Client: This site mixes oily side chains, charged ones and a strand whose backbone can take hydrogen bonds, and a small protein has to suit them all at once. The target is an F-box domain-containing protein from Sphaerobolus stellatus, and the design is an 84-residue minibinder.

Target sequence: MRTYNWDFLDLFDGPKLQALTIARRTPINPCPLRDITFPHFTCLTRLKLSCFKIDHIAVDQITKACPKLEELVFFLCRVKSFLGDDEDTCRLLEMGIRCVIFDGGEISARVLRKLLVRLADRAKLQPDEARIAVRAIRERGRGERNKIEKLEKEFSGIFEAILPTG

Starting binder: MARLKIKLTSYYSEDGKSLIIILPVTLDDRDIGEIILIIGDYERDNDEGEPPPPEDIIIDDINVDDLIEELKRRLREIRKEIYR

The two are predicted to dock like this:
């Protein structure tokens, strides 16, 4: 699949478009999502992306393109970063994201912690039920599982980890 | 010469209130991915609102612009049925 121009999907933009999945089949060489021009969807609430490489630039583009997004699922994605240092957390909070799921791919505890700290701060101001879930991710290094389990205890109520049994 | 093929199929959700559009993509008969759209609050009315028929879009030469324009044309037809 060429990954350059998906803007033709904006032909489906409208009040009834609720969910979109864009799935690549191979996780071995994940395509950088930031290289893709993402179409604007004014009403989309659920987005699932499979087998991409994710960084904060790509996340920023998604939050600008899909302002009503409530659920974001990364399946078999390699997440290098999620929030930038400065401004990305404001848009994430303003868009009302309720659920971010990292399923089957790679994400470090450090990246997760940065996201969880910002979501915990939001929950103190707006007691909604924003959640982060991690399922079946690959362990990247020694002790990463233990770090993620500690995050589950520290951020109980907004973070769930379902790790593979080894 | 690679052959890119995009299939279009659709069906109603179990509760009948959503139209699900699936676009599987193959390259030389290998499954390389898919795009799935869920159109919610879709009422399957009486005999109208039939789902789009299955079809294949086959490009013998890979010209991304031609593929995109043909796909846009067919999706515009589907959009007219969804949002009329």
């Amino acid at each position: 699949m060429r990954t350059y121009n998906w803007d033709f999907l904006d032909l489906f933009d409208g009040p009834k478009l609720q969910a979109l999945t864009i799935a690549r089949r191979t996780p071995i060489n994940p395509c950088p999502l930031r290289d893709i021009t993402f179409p604007h969807f004014t009403c989309l609430t659920r987005l699932k992306l499979s087998c991409f490489k994710i960084d904060h630039i790509a996340v920023d583009q998604i939050t600008k393109a899909c302002p009503k997004l409530e659920e974001l699922v990364f399946f078999l994605c390699r997440v290098k970063s999620f929030l930038g240092d400065d401004e990305d957390t404001c848009r994430l909070l303003e868009m009302g994201i309720r659920c971010v799921i990292f399923d089957g791919g790679e994400i470090s505890a450090r990246v997760l912690r940065k996201l969880l700290v910002r979501l915990a701060d939001r929950a103190k101001l707006q007691p909604d039920e924003a959640r982060i879930a991690v399922r079946a991710i690959r362990e990247r290094g020694r002790g990463e599982r233990n770090k993620i389990e500690k995050l589950e205890k520290e951020f109980s109520g907004i973070f769930e980890a379902i790790l593979p049994t080894g | 010469m690679a052959r890119l093929k995009i299939k279009l199929t659709s069906y109603y959700s179990e509760d009948g209130k959503s139209l699900i559009i699936i676009l599987p993509v193959t390259l030389d008969d290998r499954d390389i991915g898919e795009i799935i759209l869920i159109i919610g609050d879709y009422e399957r009315d009486n005999d109208e609102g039939e789902p789009p028929p299955p079809e294949d879009i086959i490009i013998d030469d890979i010209n991304v612009d031609d593929l995109i324009e043909e796909l846009k044309r067919r999706l515009r037809e589907i959009r007219k049925e969804i949002y009329r």

Consultant: All structures and outcomes here are computed, with no experimental check. The binder lays one strand along the target's strand and rests a helix against the target's Phe8, Leu11 and Phe12. Each candidate mutates the parent sequence, meaning the best binder so far.

Client: Take isoleucine 35 to serine with tyrosine 83 to leucine. Ile35 touches the target's Phe8 and Leu9, while Tyr83 hydrogen-bonds to its Phe12 backbone and lies against Gly14 and Lys16. Is predicted binding preserved, improved or reduced?

Consultant: Greatly reduced, so the parent stays. No reliable bound arrangement emerges. Serine gives up oily surface and leucine lacks tyrosine's hydroxyl, so either could be responsible.

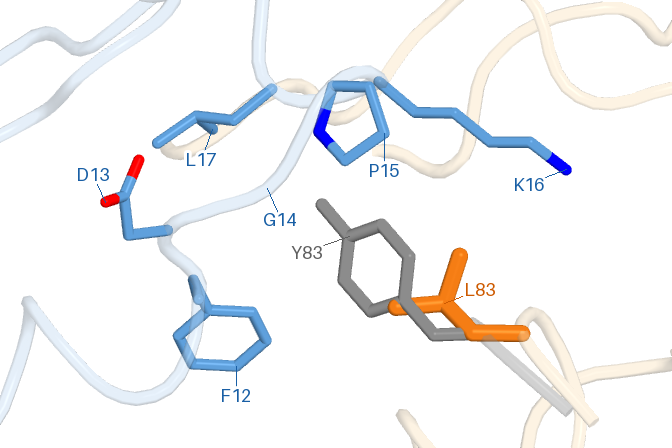
Tyrosine 83 to leucine, overlaid on the parent's pose near target Phe12, Gly14 and Lys16, with the old side chain gray, the new one orange and target residues blue. Here and below, any dashes link polar atoms that lie close in one sampled model; some don't hold up in repeat predictions, and the text doesn't count them.

Client: Determine whether predicted binding rises after aspartate 41 to threonine plus lysine 72 to leucine. Asp41 grazes the target's Lys16 and Gln18, and Lys72 leans on its Phe8 and Leu11.

Consultant: No, it falls, and the pair is dropped. The binder's placement becomes uncertain. Both mutations remove a charge, but their effects cannot be separated.

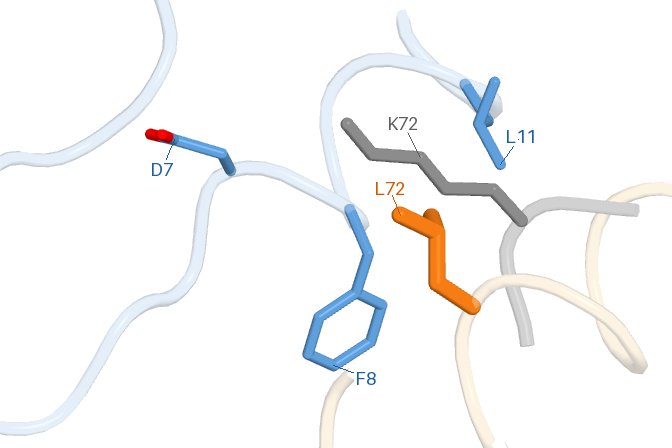
Lysine 72 to leucine beside target Asp7, Phe8 and Leu11.

Client: Ile38 makes backbone hydrogen bonds with the target's Gln18 and Ala19 and touches Ala19. With isoleucine 38 to threonine, is the binder expected to bind less or more avidly?

Consultant: More avidly, by prediction, and this becomes the parent sequence. Thr38 keeps those contacts, though binder Leu37 loses target Leu20 and binder Arg79 stops leaning on Leu11. No new contact explains the gain. Perhaps threonine, still branched and suited to a strand, fits a partly exposed spot better.

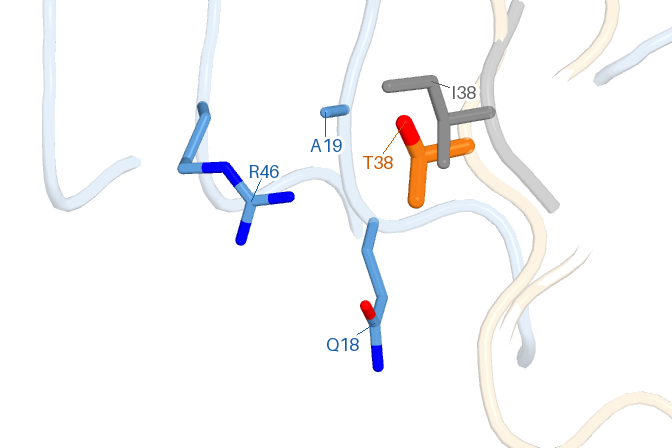
Isoleucine 38 to threonine near target Gln18, Ala19 and Arg46.

Client: Rank isoleucine 32 to valine against the parent sequence. Ile32 now has just backbone hydrogen bonding to the target's Arg25. Which is predicted to bind more strongly?

Consultant: Neither; they look equivalent, and Ile32 stays. Valine keeps the backbone bond, which presumably has no need of the extra carbon.

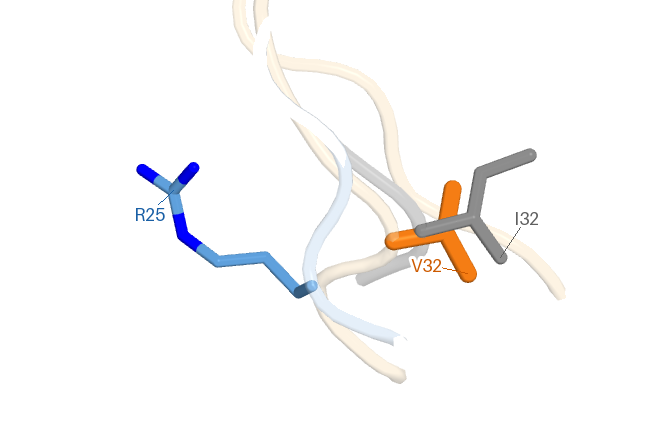
Isoleucine 32 to valine beside target Arg25.

Client: Gly40 pairs with the backbone of the target's Lys16. Does glycine 40 to lysine leave predicted affinity intact?

Consultant: Yes, intact but no better, so it is not kept. Lys40 retains the pairing and meets the target's Lys16 and Gln18, while binder Ile21 and Leu37 reach Phe12 and Leu20 respectively. Extra contacts evidently need not help.

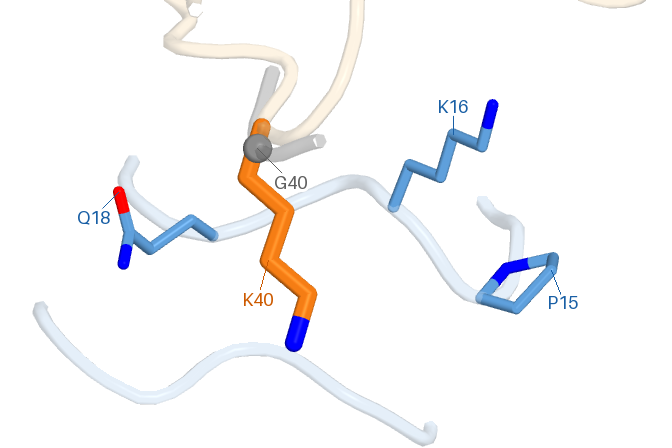
Glycine 40 to lysine near target Pro15, Lys16 and Gln18.

Client: Consider isoleucine 35 to valine with isoleucine 39 to valine. The first sits against the target's Phe8 and Leu9, the second against Lys16 and Leu17. Is modelled binding preserved, improved or reduced?

Consultant: Preserved, and the parent is unchanged. Val35 meets the target's Trp6 and Leu9, Val39 only brushes Lys16, and binder Lys72 comes off Phe8. Smaller oily, branched side chains seem adequate in this parent.

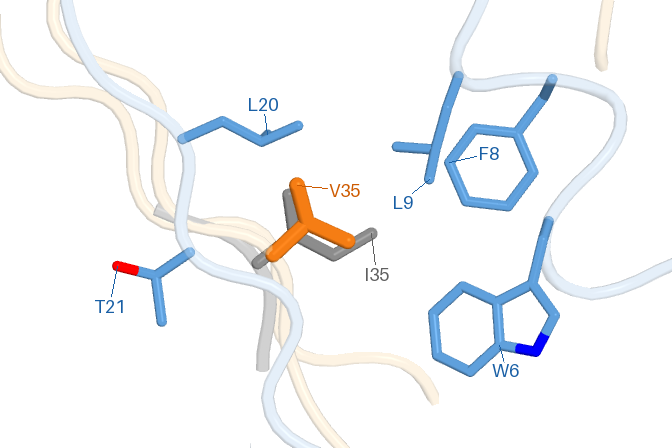
Isoleucine 35 to valine near target Trp6, Phe8 and Leu9.

Client: Determine whether predicted binding rises after aspartate 31 to serine plus isoleucine 35 to glutamate. Asp31 forms a salt bridge with the target's Arg25, and Ile35 contacts its Phe8 and Leu9.

Consultant: No, it falls steeply, and both are discarded. There is no trustworthy pose. Losing the salt bridge could hurt, as could burying a charge among oily residues.

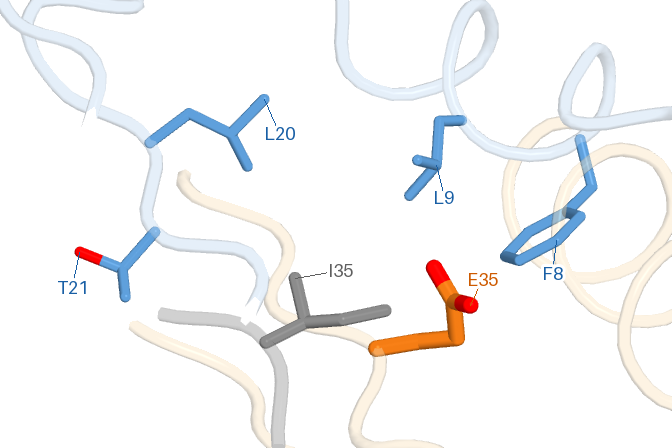
Isoleucine 35 to glutamate, overlaid on the parent's pose near target Phe8, Leu9 and Leu20.

Client: Ile39 rests against the target's Lys16 and Leu17. Would isoleucine 39 to tryptophan make it bind less or more avidly in the predictions?

Consultant: Far less avidly, as modelled, so Ile39 stays. Trp39 adds target Phe12 to those contacts, and the Leu20 and Leu11 contacts lost earlier return. However, binder Ile82 loses Phe12, and binder Asp41 loses its hydrogen bond with Lys16. The large ring probably displaces its neighbours.

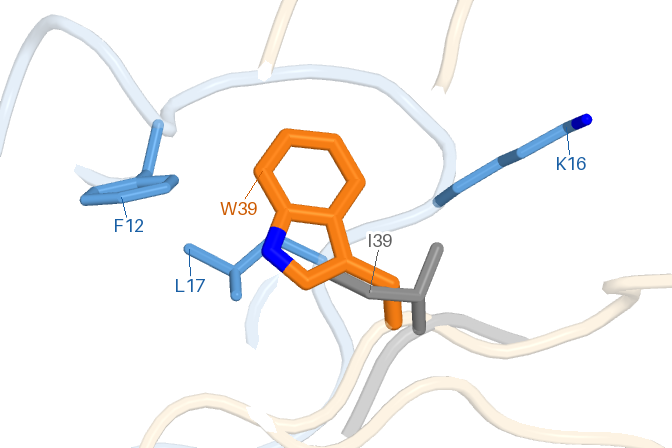
Isoleucine 39 to tryptophan among target Phe12, Lys16 and Leu17.

Client: Rank valine 64 to glutamate against the parent sequence. Val64, in the helix, has no lasting contact with the target.

Consultant: The variant is predicted to be stronger and becomes the parent. Glu64 has no lasting contact either, so contacts leave this unexplained. Glutamate may simply suit an exposed helix better than valine does.

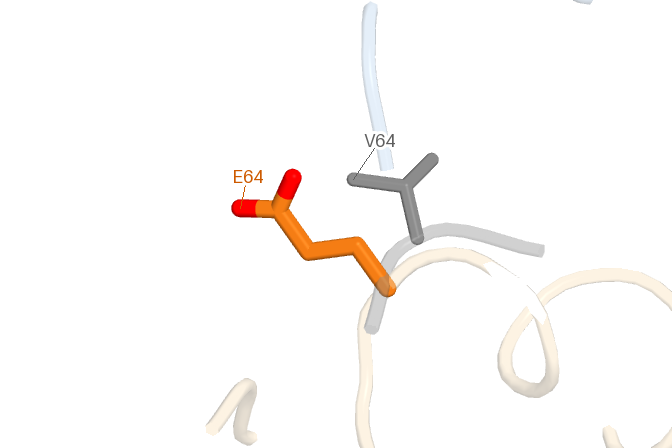
Valine 64 to glutamate, with no target residue close enough to draw.

Client: Binder Leu23 touches the target's Phe12, and binder Leu67 its Met1. Do leucine 23 to phenylalanine and leucine 67 to methionine together leave predicted affinity intact?

Consultant: Predicted affinity actually increases, and both are carried forward. Phe23 stays against Phe12, and Met67 skims the target's Thr3. Binder Leu27 and Ile32 gain target Tyr4, and Ile35 gains Trp6. The target's opening segment seems to settle against the binder, though neither mutation can be credited alone.

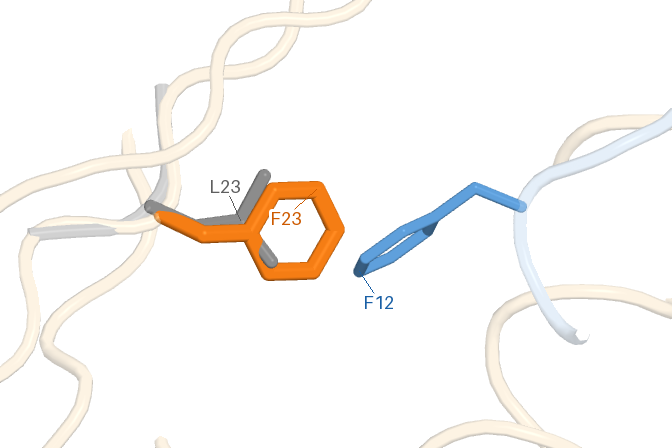
Leucine 23 to phenylalanine beside target Phe12.

Client: Ile39 now contacts the target's Leu17. Is predicted binding preserved, improved or reduced following isoleucine 39 to valine alone?

Consultant: Preserved, with no reason to change the parent. Val39 touches the target's Lys16 instead. This position appears to tolerate trimming much better than added bulk.

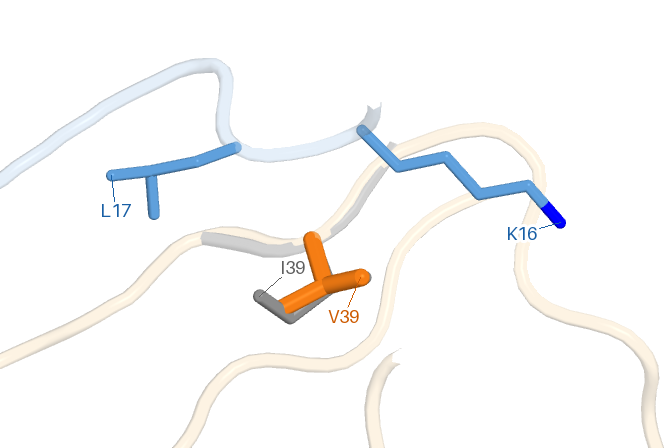
Isoleucine 39 to valine near target Lys16 and Leu17.

Client: Determine whether predicted binding rises after aspartate 41 to leucine with glutamate 64 to aspartate. Asp41 has a backbone hydrogen bond to the target's Lys16. In this parent, Glu64 touches the target's Met1 and Arg2 and hydrogen-bonds to the Arg2 and Thr3 backbone.

Consultant: No, it falls sharply, and the parent stands. Neither new residue holds a steady contact, although binder Tyr42 meets Lys16. Aspartate may be too short to reach, or leucine may disturb the loop; the blame is unresolved.

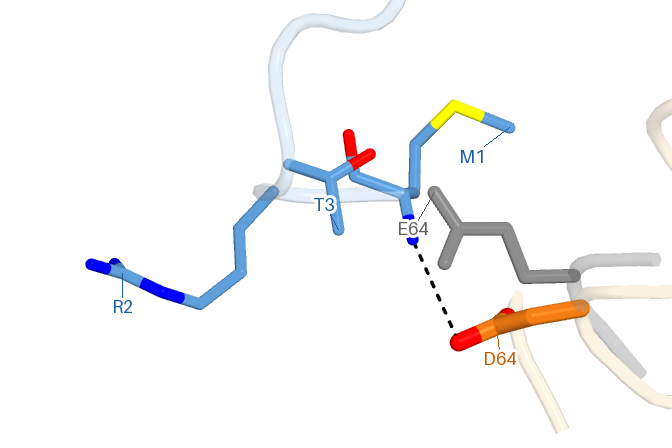
Glutamate 64 to aspartate near target Met1, Arg2 and Thr3.

Client: Leu37 nestles against the target's Phe12 and Leu17. With leucine 37 to phenylalanine, is it expected to bind less or more avidly?

Consultant: Much less avidly, by prediction, so Leu37 remains. Phe37 also reaches the target's Leu9 and Leu20, and binder Ile35 and Ile82 pick up Leu9 and Phe12 respectively. But the Tyr4 contacts vanish, as does Ile35's hold on Trp6. The ring likely overfills the space and shifts the surrounding fit.

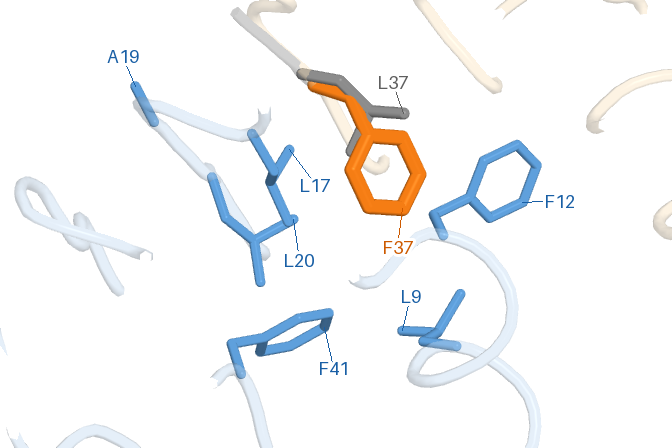
Leucine 37 to phenylalanine among target Leu9, Phe12, Leu17 and Leu20.

Client: Rank isoleucine 35 to valine plus isoleucine 39 to valine against the present parent sequence. Ile35 now touches the target's Trp6, Phe8 and Phe12, and Ile39 its Leu17.

Consultant: The parent is predicted to bind far more strongly and is retained. Val35 meets Trp6 and Leu9, and Val39 hardly reaches Lys16. Binder Arg79 and Ile82 gain Phe12, but the Tyr4 contacts and Ile32's backbone bond to target Arg25 disappear. Val39 alone is neutral, which points to Val35 or the combination. The earlier parent tolerates this pair, so isoleucine probably matters more once it sits amid the aromatic cluster.

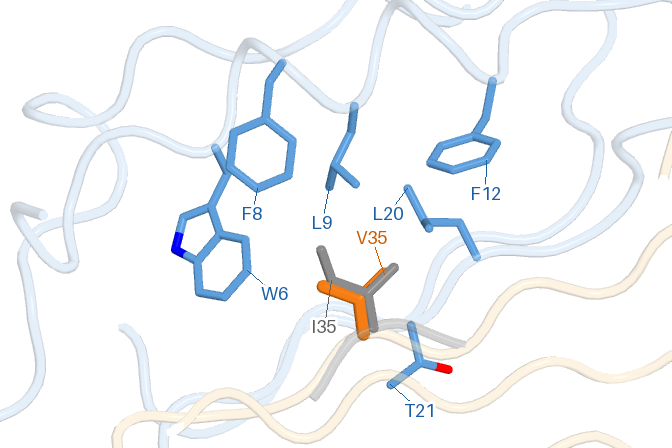
Isoleucine 35 to valine near target Trp6, Phe8, Leu9 and Phe12.

Client: Glu64 lies against the target's Met1 and Arg2, bonding to the Arg2 and Thr3 backbone. Does glutamate 64 to tryptophan leave predicted affinity intact?

Consultant: No, predicted affinity drops, and Glu64 stays. Trp64 leans on target Tyr4, while binder Leu27 loses Tyr4 and Ile35 loses Trp6. The ring cannot accept hydrogen bonds as glutamate does, and may compete for Tyr4.

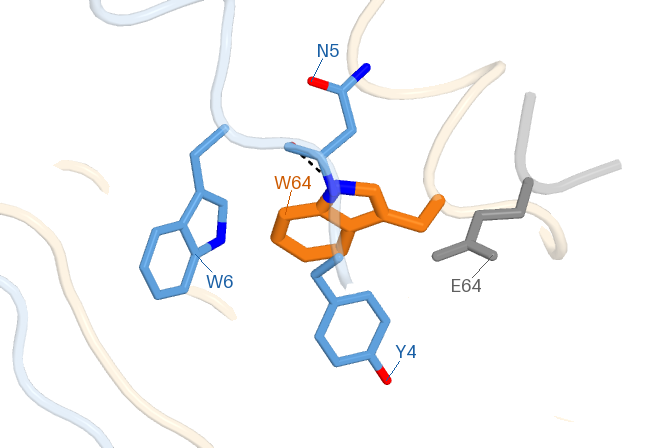
Glutamate 64 to tryptophan, with the old binder overlaid on the new pose near target Tyr4, Asn5 and Trp6.

Client: Which design comes out best overall?

Consultant: The one carrying leucine 23 to phenylalanine, isoleucine 38 to threonine, valine 64 to glutamate and leucine 67 to methionine. It is predicted to bind far better than the start, with a confidently modelled interface.

Final binder: MARLKIKLTSYYSEDGKSLIIIFPVTLDDRDIGEIILTIGDYERDNDEGEPPPPEDIIIDDINEDDMIEELKRRLREIRKEIYR

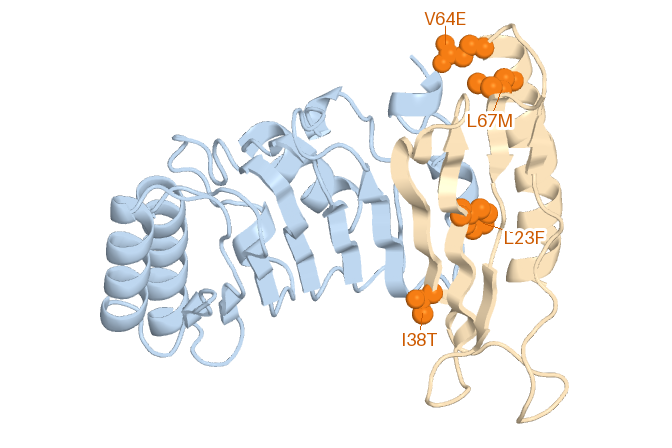
The final complex, with the target pale blue, the binder pale orange and side chains that differ from the start as orange spheres.

Client: What does this target want from a binder?

Consultant: The predictions favor a strand, binder residues 32 to 40, paired with the target's backbone from Arg25 back to Lys16, with threonine at 38. They favor a fitted oily core: binder Phe23, Ile35, Leu37, Leu71 and Leu75 around the target's Phe8 and Phe12, with Val25 and Ile35 on Trp6, and Leu27 and Ile32 on Tyr4. Position 39 takes isoleucine or valine.

Polar groups line the rim, though most are not tested singly. Binder Asp31 and Glu34 pair with target Arg25, and Asp65 and Glu69 with Arg2. Binder Glu64, Lys72, Arg79 and Tyr83 hydrogen-bond to the target's backbone.

The predictions disfavor large rings at 37, 39 and 64. On evidence from paired mutations only, they also argue against polar residues at 35, shrinking Ile35 in the final design, and replacing Asp41. A snug fit appears to count for more than extra contacts.